# Designing a nanobody against a DUF3168 protein

The target, a DUF3168 domain-containing protein from Burkholderiales: MSLESTLVELIKVRCARVFPDEAPFGTETPYVIYQQVGGDALAYVEGTMPDKRNAHMQIAVWDATRAGAISLALQLEADLVATMKAEPLGAFVSAASDFPDRRGTHQDFSIWWDR

The starting nanobody: QVQLVESGGGLVQAGGSLRLSCAASGNLDGDLIAGWYRQTPGSQRELVATIIGFEEADAGNTNYVDSVKGRFTISGDNAKNTVYLQMSSLKPEDTAVYYCNLLVVRRGSGPLDNYWGQGTQVTVSS

The predicted pose of the binder on its target:
Amino acid sequence: MSLESTLVELIKVRCARVFPDEAPFGTETPYVIYQQVGGDALAYVEGTMPDKRNAHMQIAVWDATRAGAISLALQLEADLVATMKAEPLGAFVSAASDFPDRRGTHQDFSIWWDR
Amino acid sequence: QVQLVESGGGLVQAGGSLRLSCAASGNLDGDLIAGWYRQTPGSQRELVATIIGFEEADAGNTNYVDSVKGRFTISGDNAKNTVYLQMSSLKPEDTAVYYCNLLVVRRGSGPLDNYWGQGTQVTVSS
Repeated sequence: MSLESTLVELIKVRCARVFPDEAPFGTETPYVIYQQVGGDALAYVEGTMPDKRNAHMQIAVWDATRAGAISLALQLEADLVATMKAEPLGAFVSAASDFPDRRGTHQDFSIWWDR
Repeated sequence: QVQLVESGGGLVQAGGSLRLSCAASGNLDGDLIAGWYRQTPGSQRELVATIIGFEEADAGNTNYVDSVKGRFTISGDNAKNTVYLQMSSLKPEDTAVYYCNLLVVRRGSGPLDNYWGQGTQVTVSS
């Protein structure tokens, strides 16, 4: 199972609305955005078999209230650490919004995974 | 300033029950996220349960780690500014120091205040 598929399945346990990079216009809260913002290059040379790869993932949580977004973010952090051995790269922080009717958090994770 | 006072830990036989309490005092203006975490020696502190506010629990305002779901119940009493963790069907694996946590989400985009209790030992014997 790919890193992305594993991540999406884990997040969906807590929130059904999960999207790469950005949510479709009009998406109702709560929803979760994931984005690979760094890590090892994903380009792959035929015949090269690294044991592990690193991804730097940003997870954003959006909800109608700040408390709701934070509560979901805390649960996702716990799940990612427990199941994927993710390493939080700091606490969650507030995410800027173009929309006044929602509040967001984001948190960065280092995730090592077997190829 | 916020102070958190935990109580209710102790020694219990497997299959038994305990109720942890965490009373909060001080400046609680804001949206509140209360929770219980636990830690065993050599491990990181792990989330057990959260509740939004000190309100009575329902499915929309509570979350639980899978290993305690159906056995533990987080709840609150707004009149007492207290959060509880009712633990039942206890297993030796539940042995840990349990910590109360309170996040105070101040109005607007202001800073998030994070408070911890001192911890209470729960020991479950077989």

The site is mainly helical, covering the target's R66 to A78 and R14, with loop residues T65 and F92 and strand residue R103 alongside. Both chains are numbered sequentially, without an antibody numbering scheme. All structures and binding effects here are computed, not measured. Each design is built on and compared with the best so far, called the template.

## 1. I33V + S109T

What comes of a smaller CDR1 side chain and a branched one in CDR3? Predicted binding improves. The starting nanobody has no reliable docked position, but now V33 rests on the target's A67 and T109 grazes its R66. Either change could be responsible, and both enter the template.

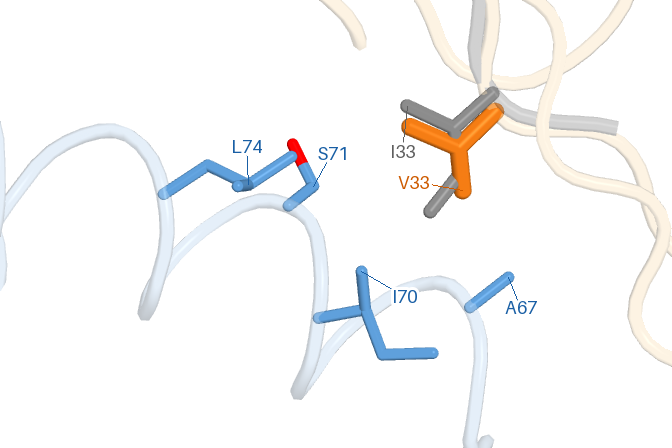
I33V near target A67, I70, S71 and L74, with the old side chain gray, the new one orange and target residues blue. Each close-up shows one of several predicted models, with close polar atoms joined by dashes; the discussion ignores those that don't recur across predictions.

## 2. V105W + G110Y

Is there room for two aromatics in CDR3? This design ranks far worse, with no dependable pose. In the template, V105 lies against target R66 and G110 hydrogen-bonds to it through the backbone. Large rings may crowd that arrangement, so the template stays.

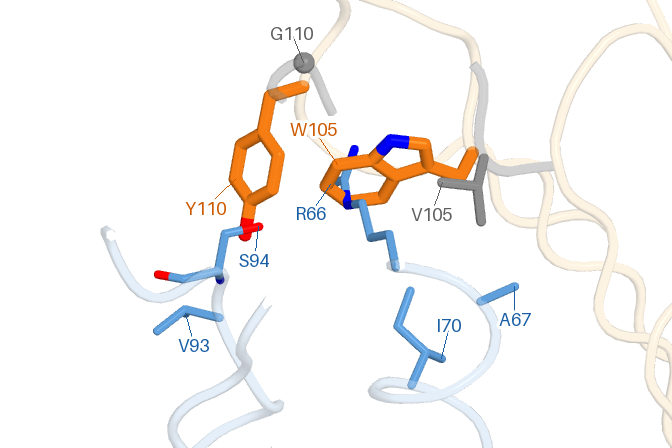
V105W + G110Y laid onto the template's pose, near target R66, A67 and I70.

## 3. D31E + L32I

Do two conservative CDR1 changes matter? The design is predicted to bind better and becomes the template. D31 only brushes target A67, whereas E31 packs against it and hydrogen-bonds to its backbone, plausibly thanks to the extra reach. I32 also gains a light touch on A67, so the credit cannot be separated.

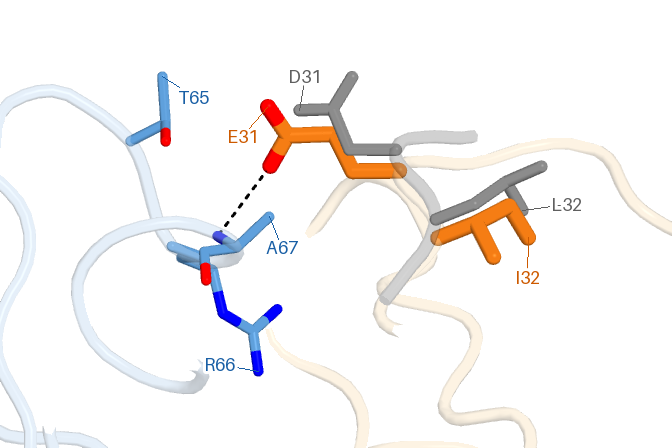
D31E + L32I beside target T65, R66 and A67.

## 4. T50A + I52Y

How does CDR2 respond to shrinking one residue and enlarging another? Predicted binding is greatly reduced, and no clear pose remains. Alanine cannot make T50's side-chain hydrogen bond to target S71, and tyrosine may fit poorly where I52 lies on A67 and S71. Neither change is kept.

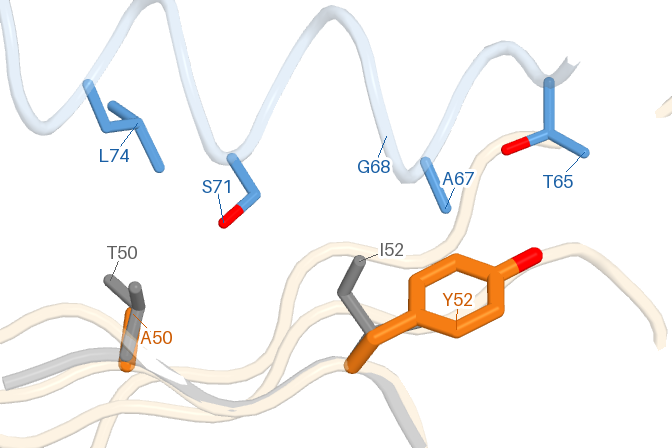
T50A + I52Y laid onto the template's pose, near target A67, G68 and S71.

## 5. I52D + P111E

What about adding acids to CDR2 and CDR3? The design ranks far worse, fails to dock convincingly and is dropped. P111 has no stable target contact to lose, making I52D the likelier cause: it puts a charge where a hydrocarbon side chain covers target A67 and S71.

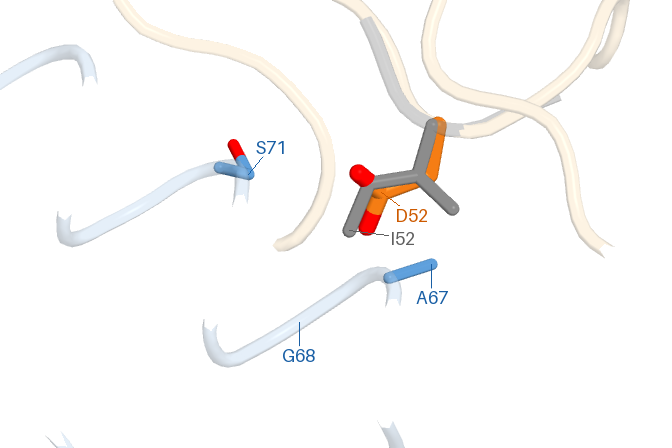
I52D laid onto the template's pose, near target A67, G68 and S71.

## 6. L103V + L112Y

Can two CDR3 leucines give way to valine and tyrosine? This pair is predicted to bind worse and is set aside. The nanobody adopts a different pose, with V103 against target L74. Y112 trades leucine's packing on I70 and F92 for L74, E77 and A91, hydrogen-bonding to E77. The new contacts apparently do not make up for the old fit.

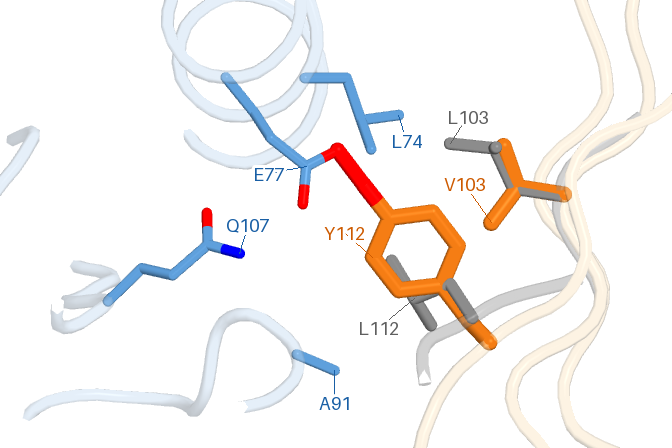
L103V + L112Y, with the old binder laid onto the new pose, near target L74, E77 and A91.

## 7. E31R + L103Y + L112I

What if a CDR1 charge is reversed while both leucines change? The result ranks far worse, with no trustworthy pose, and the template stands. Arginine may disrupt E31's bond to the target's A67 backbone and repel nearby R66. The other changes could disturb the nonpolar contacts around target I70 and F92.

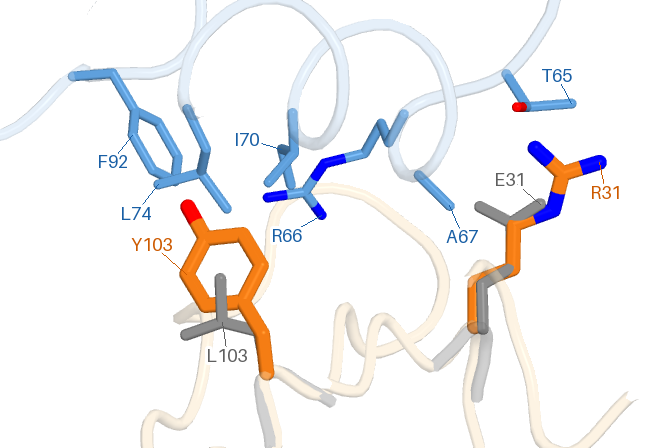
E31R + L103Y laid onto the template's pose, near target R66, A67, I70, L74 and F92.

## 8. E31D + I32T + L103M

How does a shorter acid fare alongside threonine and methionine? Predicted binding is reduced, so none is retained. M103 packs on target L74 and F92, which leucine only skims, and T32 grazes A67 as I32 does. D31, however, loses the hydrogen bond and packing at A67, again suggesting that glutamate's length helps.

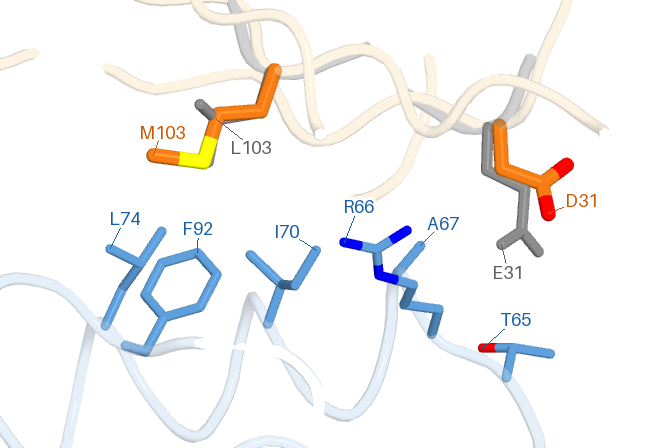
E31D + L103M near target R66, A67, L74 and F92.

## 9. A34V + G110E + P111E

What do a CDR1 valine and adjacent CDR3 glutamates bring? The design ranks better, and all three join the template. G110 by now makes only light contact with target R66, while E110 forms a backbone hydrogen bond and a salt bridge with it. This charge pairing is the likeliest benefit, as V34 and E111 make no lasting target contact.

Elsewhere, the binder's E31 gains a bond to the R66 backbone and L47 packs on target L74, while E31 stops packing on A67 and L112 leaves I70.

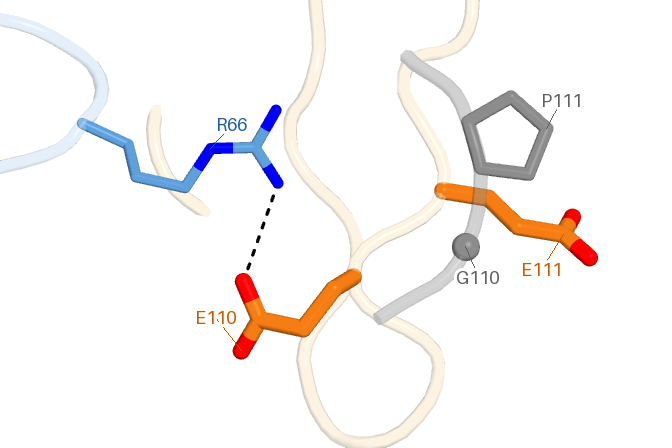
G110E + P111E near target R66.

## 10. I52F + L112M

Will other hydrophobic residues serve at these positions? The design is predicted to bind much worse, lacks a settled pose and is discarded. I52 on target A67 and S71, and L112 on F92, may depend on shape as well as hydrophobicity.

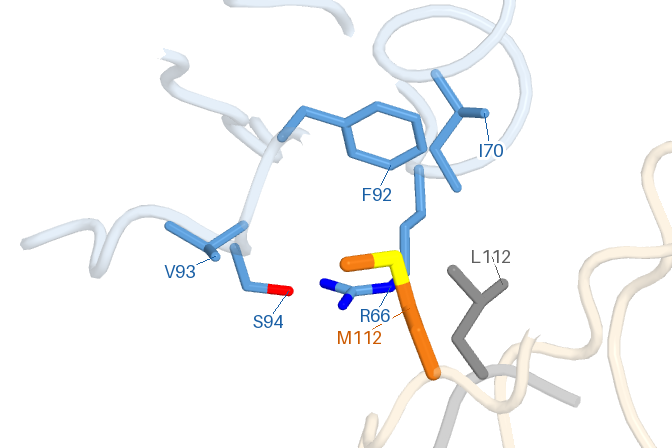
L112M near target R66, I70 and F92.

## 11. V33I + I52P + L112V

What happens when three nonpolar side chains are reshaped together? Predicted binding is sharply reduced, no reliable pose emerges, and the template is unchanged. I33 adds bulk where valine meets target A67 and I70, proline constrains the CDR2 backbone, and V112 may fall short of F92. Any of these could contribute.

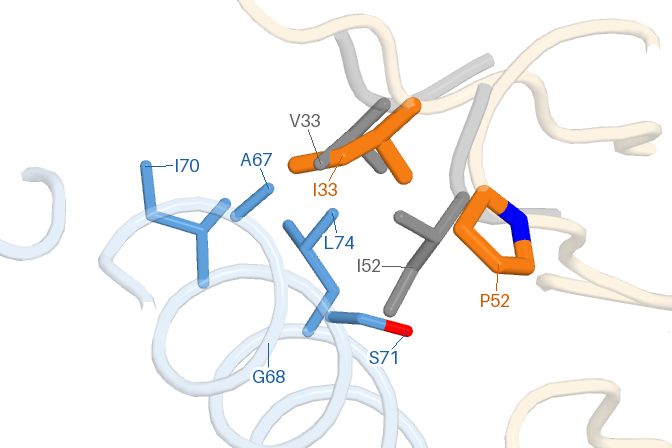
V33I + I52P near target A67, I70 and S71.

## 12. I32L + L103I + R107F

Does swapping leucine and isoleucine, while replacing an arginine, make a difference? Predicted binding is essentially unchanged, so the template stays. L32 still just brushes target A67, and F107, like the arginine, has no consistent contact. I103 packs on target I70 and F92, and L112 regains I70, but the binder's N63 loses its hydrogen bond to S71. These shifts may cancel out.

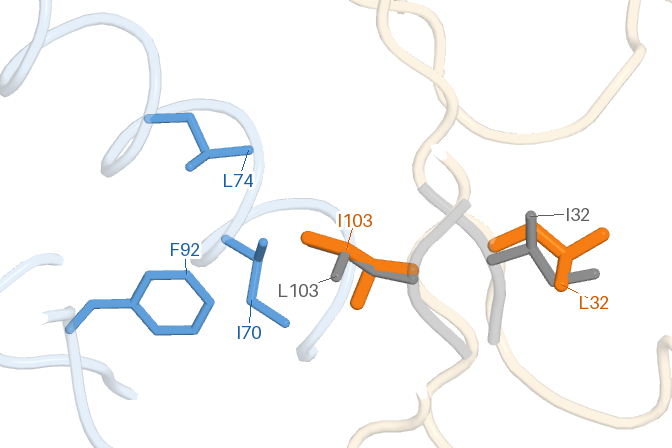
I32L + L103I, with target I70, L74 and F92.

## 13. I52N + E110P

How do an amide in CDR2 and a proline in CDR3 perform? The design ranks far worse and is not kept. N52 still packs on target A67 and hydrogen-bonds to S71, but loses isoleucine's packing there, and the binder's N63 loses its S71 bond. P110 preserves the backbone bond to target R66 without the salt bridge. Lost packing and lost charge may both matter.

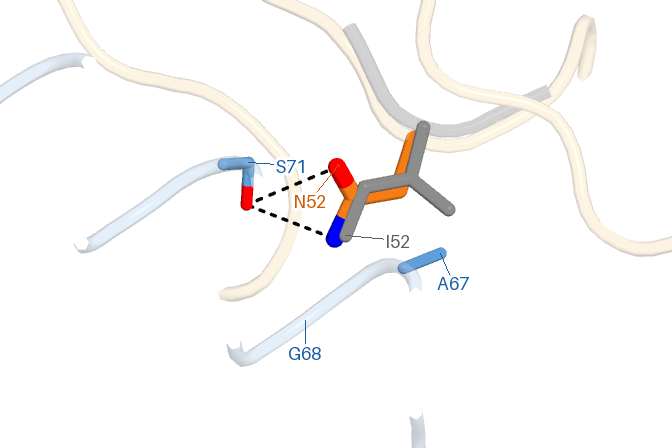
I52N beside target A67, G68 and S71.

## 14. T50Y + E110W

Can aromatics replace two polar residues? Predicted binding is much reduced, with no convincing pose, and both changes are dropped. Tyrosine may be too large where T50 bonds to target S71, and tryptophan cannot replace E110's salt bridge with R66.

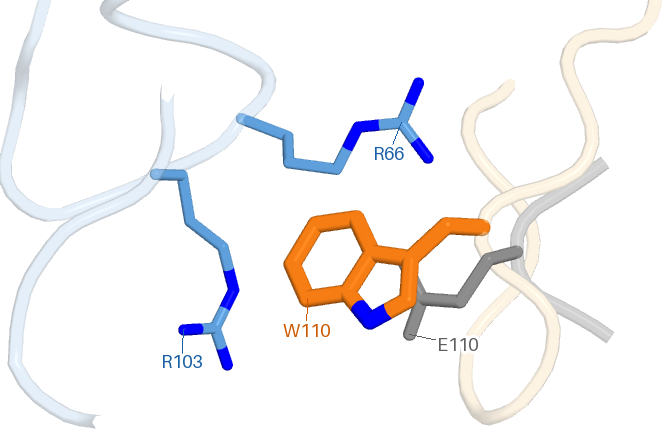
T50Y + E110W is represented by E110W, laid onto the template's pose near target R66 and R103.

## 15. T50N + V104L

What about an amide at 50 and a longer side chain at 104? This design is predicted to bind better and becomes the template. Where T50 hydrogen-bonds to target S71, N50 bonds to its backbone and also packs against it. The binder's V33 gains packing on S71 and Y64 a backbone bond to Q75, while N63 loses its S71 bond. Position 104 has no steady contact before or after, which points to N50 without isolating it.

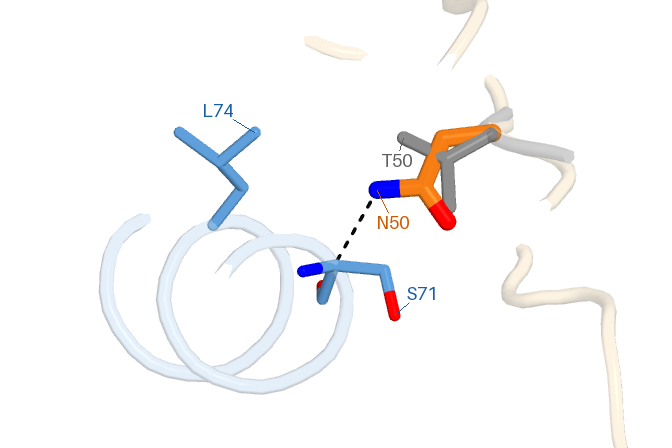
T50N near target S71 and L74.

## What the target wants

The last template is the best design overall, ranking far better than the start, with a moderately confident predicted interface: QVQLVESGGGLVQAGGSLRLSCAASGNLDGEIVVGWYRQTPGSQRELVANIIGFEEADAGNTNYVDSVKGRFTISGDNAKNTVYLQMSSLKPEDTAVYYCNLLLVRRGTEELDNYWGQGTQVTVSS

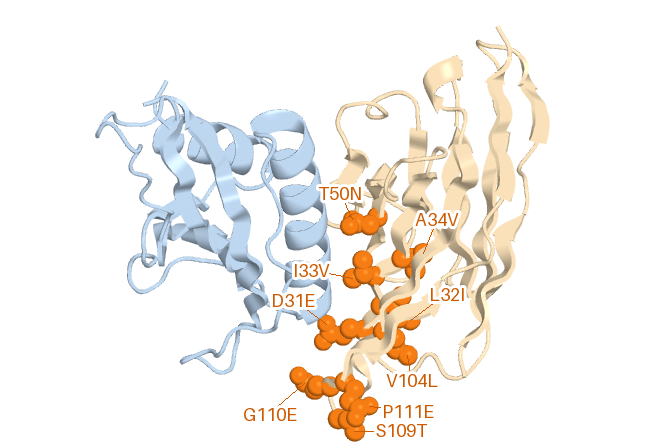
The final complex, with the target pale blue, the binder pale orange and side chains that differ from the start as orange spheres.

The predictions favor compact side chains along the target's A67, I70 and S71: V33 and I52 for packing, and N50 for a hydrogen bond to the S71 backbone. In CDR3, they favor V105 against target R66 and L112 against F92.

They also favor glutamates at the binder's 31 and 110. E31 bonds to the target's R66 and A67 backbone. E110 keeps its backbone bond to R66, though its final salt bridge is with target R103.

The framework contributes too, untested by any change. L47 packs on target A78 and N63 on Q75, Y64 makes backbone bonds to R14 and Q75, and D66 pairs with R14. The binder's K69 sits near that same arginine, a possible repulsion.

The predictions argue against aromatics at the binder's 50, 52, 105 and 110, against shortening or reversing the charge of E31, and against replacing I52 or L112. Because every design combines changes, these preferences for individual positions remain inferences.